# Substitutions in a minibinder against a Synechococcus glycine-rich domain-containing protein-like target

The target is the glycine-rich domain-containing protein-like from Candidatus Synechococcus spongiarum.

Target sequence: MAERRLWILSELDLEPIIVKAMDTEEGHGWALDFACRVSREYRRFLILCLENPDDPVVPSSLVDDFWHLHILDTQKYAEDCDRCFGEMLHHFPYFGMRGDDDAANLRKAWLKTLSLYQSTFGEAAPAKLWPHSNRCPNCGRRCNSVHGQGSESLFDERRPGLVDLQLDPVGTDIALVTAK

Starting binder sequence: DFENMTLDEQAEYFRFLLKRHRYEVRHHGHHGHREERKELLRELRELLVEGFANGEADNAKIAAILEKLKQ

Modelled complex:
């Protein structure tokens, strides 16, 4: 635990991800200073995931944007996750998209994440890098979570379908097959 | 002031020192101070590992090493 926190702070190499985040065509076009500041908050996000394995830790939208670029380098991401956690840190991209109860659970998980940030680092998450959002931010999930049916878990692994948006895909699929 | 840094801040500064060392090795060739700097970085890593494990850093030793590495 303590040695993994040190490794995340001092040895995890995020420079390739910073380079990608600065790219205007396939990244986010961030200036170097901003990308570095987001990368520092990303290390703190990883520490929150490390030290709170039973919580769905919810990043800010900016930290999540950085995290997506890390995940895209799947070989490095797998190696880094093994060093950070001894397991994959899974990205669940559908939190808050599965109805009103799920949206409420996302808001609760977000507020808990900000509380964990304060208790872990002794300061509030910087609002410019952890902006409040009611959109569906992603959460980090480690493999060791055990959540039973009917528990007070804020998170379950069900993926949404079009029926969750009250849409019927059958007509759309027929049109796509018959399109010219 | 190195003596007022938290463990987390010391670890973040250590990251900078590691990157600077790697750049200098890659781009400046052989330097007589390279081996001394490498040994100081190894010692600093061990003190940080111990500090994180115990929840309390040896700030005097860490600050002394940081002063030597500042040069």
């Amino acid at each position: 635990m303590a040695e993994r926190r040190l490794w995340i702070l001092s040895e995890l190499d995020l420079e390739p991800i910073i380079v990608k985040a600065m790219d205007t065509e396939e990244g986010h076009g961030w200036a170097l200073d901003f990308a570095c500041r987001v990368s520092r908050e990303y290390r703190r996000f990883l520490i929150l995931c490390l030290e709170n394995p039973d919580d769905p830790v919810v990043p800010s939208s900016l930290v999540d944007d950085f995290w997506h670029l890390h995940i895209l380098d799947t070989q490095k991401y797998a190696e880094d996750c093994d060093r950070c956690f001894g397991e994959m840190l899974h990205h669940f991209p559908y939190f808050g998209m599965r109805g009103d109860d799920d949206a409420a659970n996302l808001r609760k998980a977000w507020l808990k994440t900000l509380s964990l940030y304060q208790s872990t680092f002794g300061e509030a998450a910087p609002a410019k890098l952890w902006p409040h959002s009611n959109r569906c931010p992603n959460c980090g999930r480690r493999c060791n979570s055990v959540h039973g049916q009917g528990s007070e878990s804020l998170f379950d692994e069900r993926r949404p379908g079009l029926v969750d948006l009250q849409l019927d895909p059958v007509g759309t699929d027929i049109a796509l097959v018959t399109a010219k | 002031d190195f003596e007022n840094m938290t463990l987390d801040e010391q670890a973040e500064y250590f990251r900078f020192l590691l990157k600077r060392h790697r750049y200098e090795v890659r781009h400046h060739g052989h330097h007589g101070h390279r081996e001394e700097r490498k040994e100081l970085l190894r010692e600093l890593r061990e003190l940080l590992v111990e500090g994180f494990a115990n929840g309390e850093a040896d700030n005097a030793k860490i600050a002394a090493i940081l002063e030597k590495l500042k040069q």

Nothing here has been measured at the bench: the structures and the effects on binding are all a model's predictions.

## Trial 1: R15M and F52E

With R15M and F52E, the binder is far less likely to bind, by the model, than the starting design, which remains the reference. In the reference, R15 on binder helix 1 hydrogen-bonds to the backbone of target L9 and lies against target S10 and R43. F52 on binder helix 2 covers target A2, R5, L6 and L9.

The variant cannot be placed reliably, so its contacts are unknown. Methionine cannot donate arginine's hydrogen bond, and glutamate would bring a charge onto a largely hydrophobic patch. Either could be responsible.

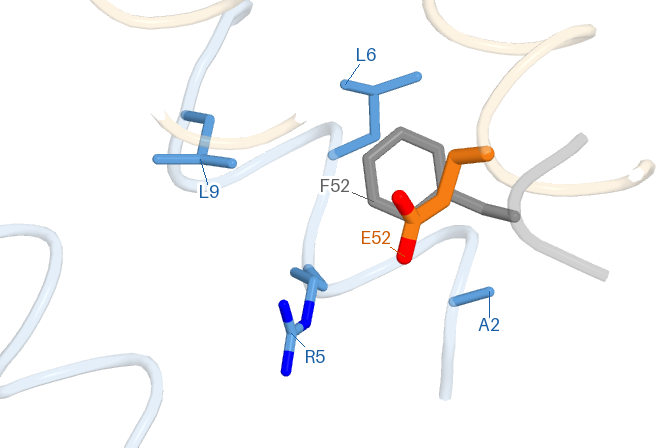
F52E is shown with target A2, R5, L6 and L9, with the old side chain in gray, the new one in orange and the target's residues in blue. Each close-up shows one of several predicted models, with close polar atoms joined by dashes; some don't hold up in repeat predictions, and the text doesn't count them.

## Trial 2: A11F

A11F is predicted to be strongly deleterious and is dropped. The methyl group of A11, on binder helix 1, rests against target L9, whereas with phenylalanine the model finds no convincing arrangement of the complex. The likely reason is space: an alanine in direct contact often marks a spot where helices approach too closely to admit a ring.

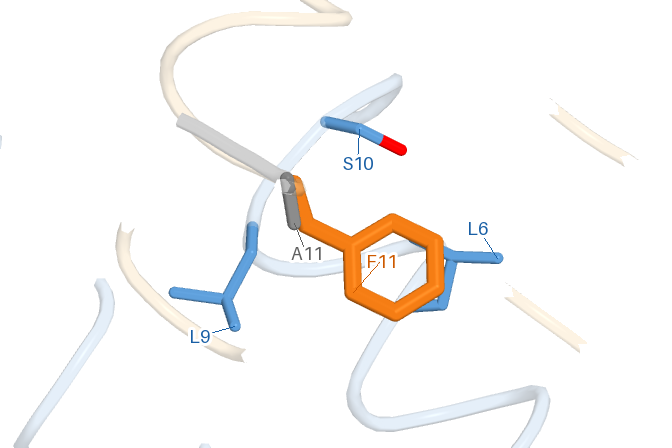
A11F is overlaid on the reference pose, beside target L6, L9 and S10.

## Trial 3: E12L, F52Y and A53P

Under E12L, F52Y and A53P, the modelled interface deteriorates sharply, and the reference stands. Beforehand, E12 on binder helix 1 forms a salt bridge with target R40, binder F52 covers the patch around target L6 and L9, and binder A53 just grazes target A2.

No dependable complex emerges, and each substitution is a suspect. Leucine cannot make the salt bridge, tyrosine adds a hydroxyl that may be costly to bury, and proline could distort helix 2.

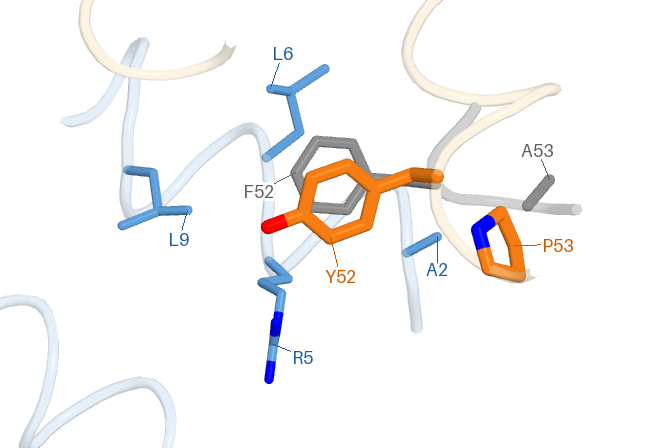
F52Y and A53P appear with target A2, R5, L6 and L9.

## Trial 4: F14N

F14N is predicted to diminish binding greatly, so it is not kept. F14 on binder helix 1 leans on target S10, and with asparagine there the binder's placement becomes uncertain. A small polar side chain probably cannot supply the same hydrophobic bulk, and asparagine is also a poor helix former.

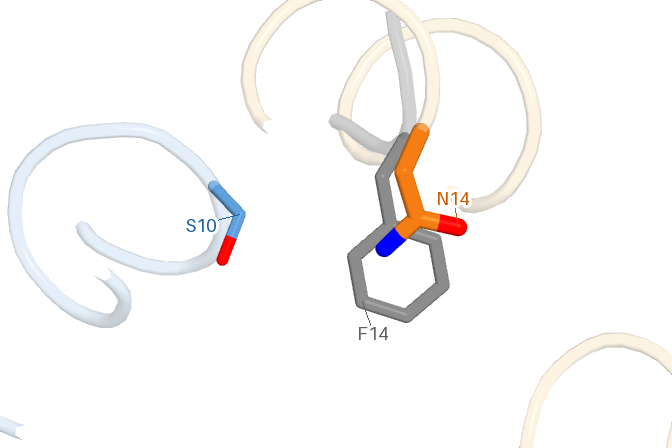
F14N is superimposed on the reference pose next to target S10.

## Trial 5: R15D and A53S

R15D with A53S leaves the design much less likely to bind, by the model, and both are discarded. There is no trustworthy structure to inspect. Aspartate might seem a good partner for target R43, which carries the same charge as binder R15, but it is short and cannot donate the hydrogen bond to the backbone of target L9. That seems a likelier cause than altering the marginal contact of binder A53 with target A2, though the trial does not separate them.

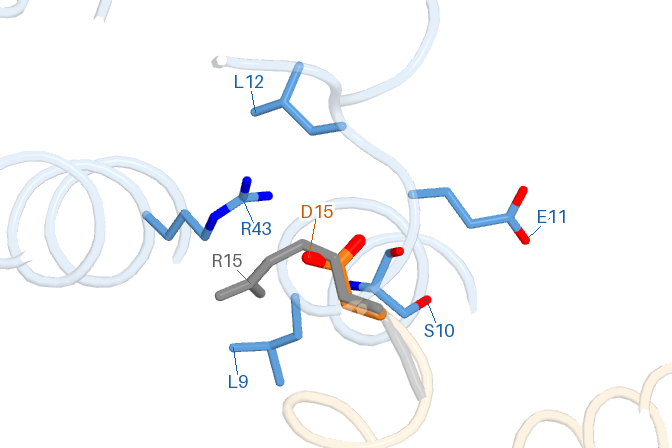
R15D is laid onto the reference pose, with target L9, S10, E11, L12 and R43.

## Trial 6: R15F and R45K

The pair R15F and R45K is predicted to be highly deleterious, leaving the reference unchanged. Again the model settles on no clear binding mode. Phenylalanine retains bulk at binder position 15 but not the hydrogen bond to target L9. Lysine retains the charge of R45 on helix 2, but may reach its salt-bridge partner, target E11, less well. R15 looks important, although each replacement has come with another substitution.

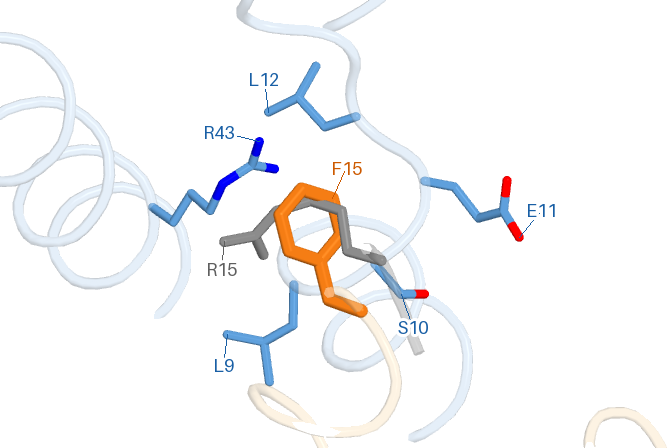
R15F is seen with target L9, S10, E11, L12 and R43.

## Trial 7: V49L

V49L is predicted to boost binding, and this variant becomes the reference. V49 on binder helix 2 touches target E3 and L6, and leucine keeps those contacts while also reaching target A2. Binder R45 gains a salt bridge with target E3 as well. The longer side chain plausibly fits better against the start of the target's first helix, and leucine suits a helix better than beta-branched valine does.

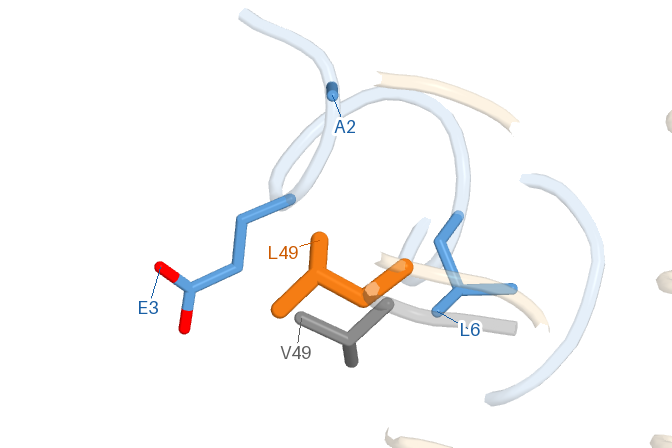
V49L is shown against target A2, E3 and L6.

## Trial 8: H31G and A53E

With H31G and A53E added, the modelled interface improves, and both join V49L in the reference. Binder position 31 lies in a loop and has no lasting contact with the target as either residue. Position 53 only brushes target A2, before and after. The contacts do not explain the gain. Glycine may ease the loop, or glutamate may help through its charge, but neither is tested alone.

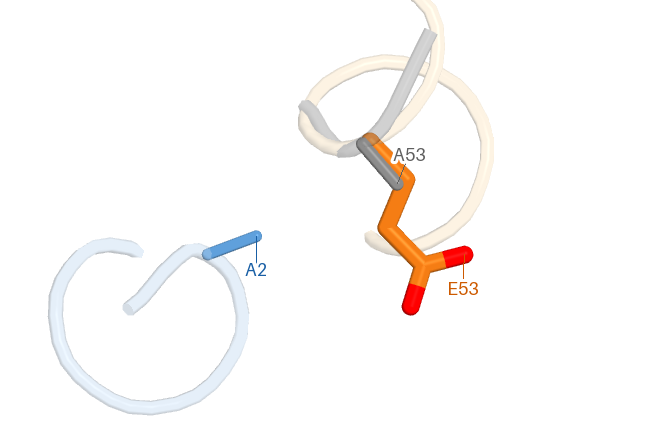
A53E is shown near target A2.

## Trial 9: F52M

F52M is predicted to be neutral, and the reference keeps phenylalanine. The ring spans target A2, R5, L6 and L9, while methionine contacts only target L6. This suggests that, in this background, a hydrophobic side chain over target L6 is enough and the wider coverage adds little.

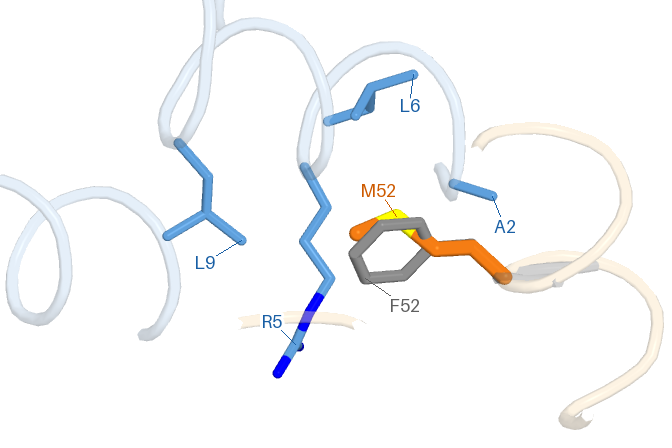
F52M appears with target A2, R5, L6 and L9.

## Trial 10: Q10R and E67D

Together, Q10R and E67D are predicted to diminish binding, and neither is carried forward. Binder positions 10, on helix 1, and 67, on helix 3, make no persistent target contact in either form. Elsewhere, binder F52 loses touch with target L9, but F52M gives up that contact with no predicted cost, so the cause is unclear.

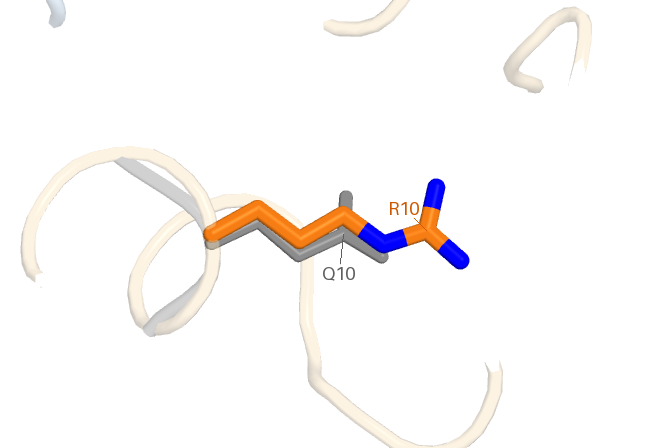
Q10R is shown, with no target residue close enough to draw.

## Trial 11: F16V

F16V leaves the design about as likely to bind, by the model, and is not adopted. Neither side chain at this helix 1 position steadily engages the target, which probably explains the tolerance. Binder R22 picks up a salt bridge with target E11 without any evident benefit, a reminder that an extra charge pair need not help.

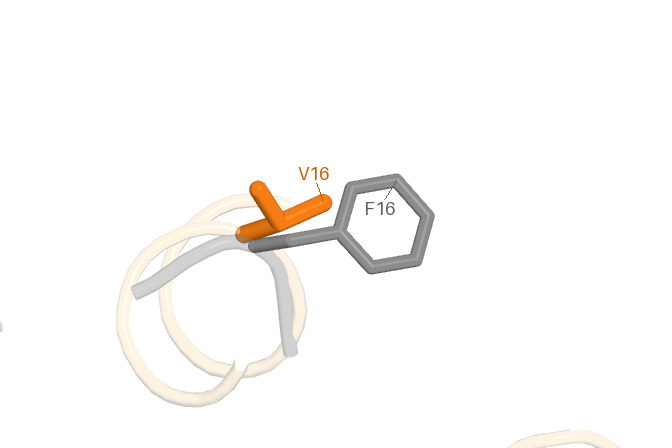
F16V is shown, with no target residue within drawing range.

## Trial 12: F14L, H30F and G32E

The modelled interface holds steady with F14L, H30F and G32E, so the reference stays. Leucine at binder position 14 rests on target S10 as phenylalanine does. Position 30 in the loop and position 32 on helix 2 remain out of regular contact with the target. Binder R45 loses its salt bridge to target E11, and binder F52 its contact with target L9. These losses are presumably minor or offset by something else.

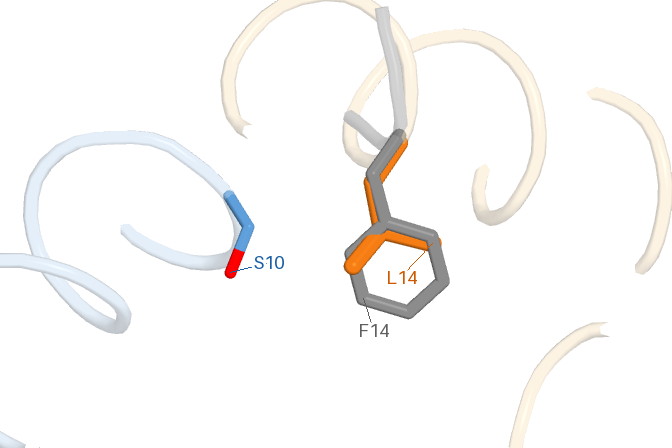
F14L is shown beside target S10.

## Trial 13: F14L

On its own, F14L is predicted to be neutral and is not retained. The contact with target S10 survives, while binder F52 again slips off target L9. Set beside F14N, tried in the starting design, this suggests that binder position 14 needs a sizeable hydrophobic side chain, though not necessarily an aromatic one.

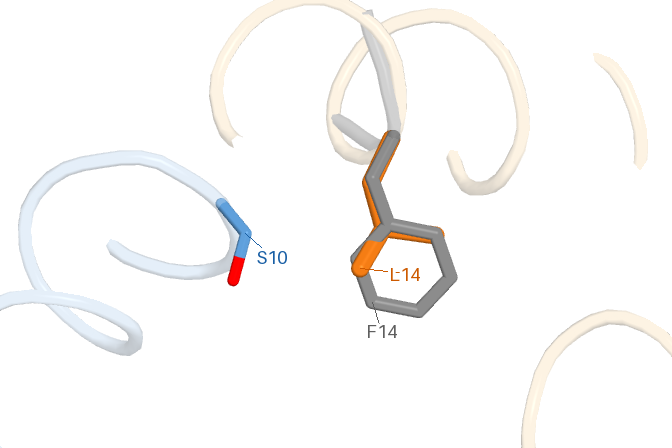
The F14L substitution appears with target S10.

## Trial 14: D1S, R34A and R42K

D1S, R34A and R42K are jointly predicted to be beneficial, and all three enter the reference. Position 1 is the binder's N-terminus, and positions 34 and 42 lie on helix 2. None holds a contact with the target before or after, so the interface offers no direct explanation. A change in surface charge or helix stability is possible, and the credit belongs to the set.

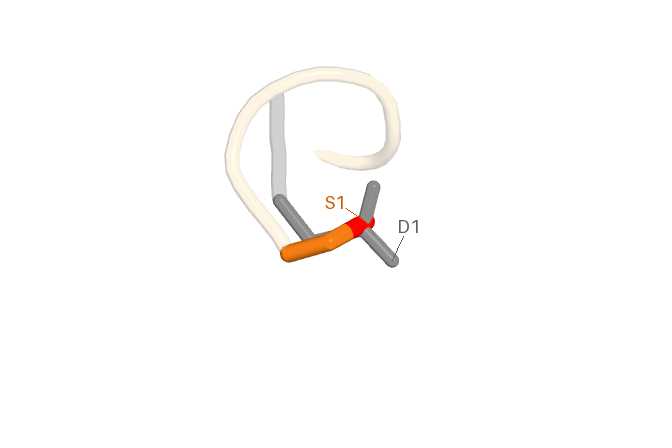
D1S is shown, with no target residue near enough to include.

## Trial 15: F14L

Tried in the updated reference, F14L makes no appreciable difference to predicted binding, and F14 stays. Leucine still meets target S10. Binder R45 is no longer close to the like-charged target R83, which might be expected to help, but any repulsion between them is apparently small.

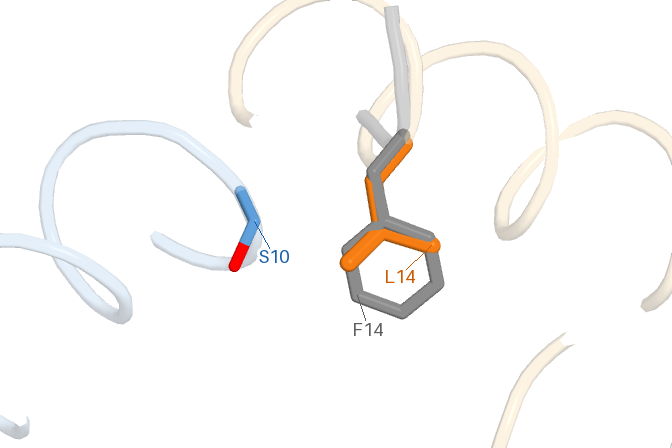
F14L is drawn next to target S10.

## Trial 16: F52M and E67D

A design carrying F52M and E67D is about as likely to bind as the reference, by the model, and does not replace it. Binder F52 now covers target R5, L6 and L9, and methionine again keeps only L6. Binder position 67 stays off the interface. That E67D is tolerated here points tentatively to Q10R as the trouble in trial 10.

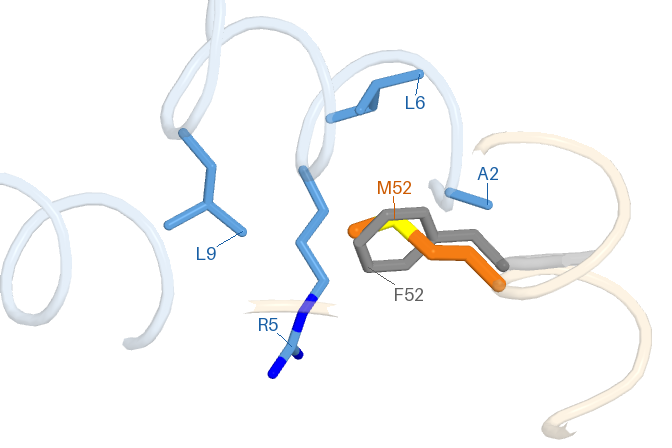
F52M is seen alongside target A2, R5, L6 and L9.

## Trial 17: Q10R, H30F and L66M

When Q10R, H30F and L66M are introduced, the modelled interface deteriorates, and the set is dropped. None of these binder positions, on helix 1, the loop and helix 3 respectively, has a sustained target contact. Binder F52 loses target L9, but that also happens in neutral trials. Q10R is shared with trial 10 and is the leading suspect, perhaps through an indirect effect on helix 1, though it is not isolated.

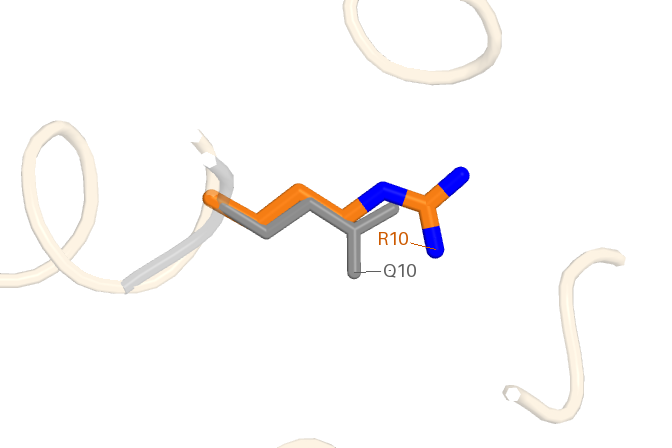
Q10R appears without target residues, as none is close enough to draw.

## Trial 18: F14L, F52M and K70Y

Combining F14L, F52M and K70Y is predicted to be neutral, and the reference is kept. Binder L14 touches target S10, binder M52 touches only target L6, and position 70 on helix 3 remains outside the interface. Binder R45 gains contact with target L6 and is no longer near target R83. It appears that both aromatic rings can give way at once to other hydrophobic side chains.

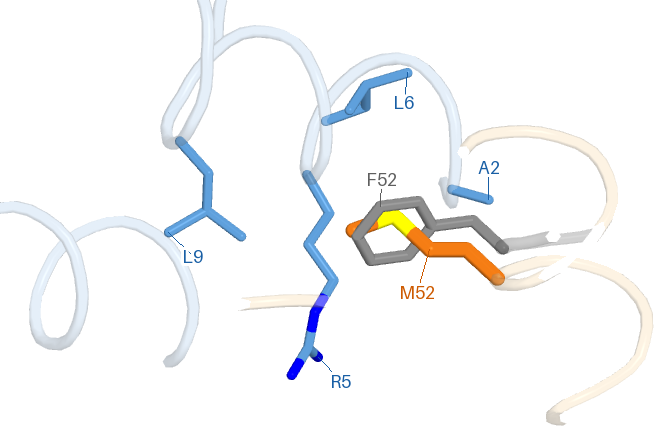
F52M is drawn with target A2, R5, L6 and L9.

## The best design and what the predictions favor

The best design comes from trial 14 and carries D1S, H31G, R34A, R42K, V49L and A53E. By the model, it is far more likely to bind than the starting design, and its interface is predicted with confidence.

Final binder sequence: SFENMTLDEQAEYFRFLLKRHRYEVRHHGHGGHAEERKELLKELRELLLEGFENGEADNAKIAAILEKLKQ

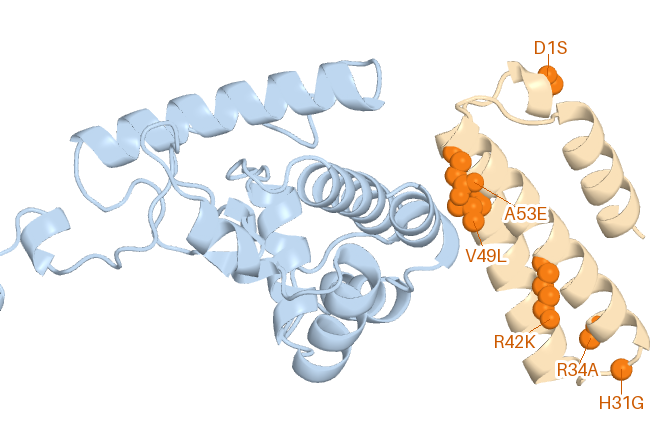
The whole final complex is shown with the target in pale blue, the binder in pale orange and the side chains that differ from the start as orange spheres.

The predictions favor a binder that lays two helices against the target's first helix, with hydrophobic side chains around target L6 and L9. Binder position 11 does better with alanine than with a bulky ring against target L9. Position 14 accepts phenylalanine or leucine against target S10, and position 52 accepts phenylalanine or methionine over target L6, which binder L48 also touches. At position 49, leucine against target A2 and E3 is the only substitution predicted to help on its own.

Polar contacts surround this core. Binder D8 pairs with target R5, binder E12 with target R40, binder K19 with target E15, and binder R45 with target E3 and E11, while binder R15 hydrogen-bonds to the backbone of target L9. None of these binder residues is changed in isolation, so their individual worth is uncertain, but keeping them is the cautious choice, especially R15.

The predictions argue most directly against a large side chain at binder position 11 and a small polar one at 14. On the weaker evidence of combined substitutions, they also disfavor replacing R15 or E12, putting a charge or hydroxyl at 52, placing proline in helix 2, and using arginine at 10. Positions away from the interface can shift predicted binding in either direction, so they deserve checking too.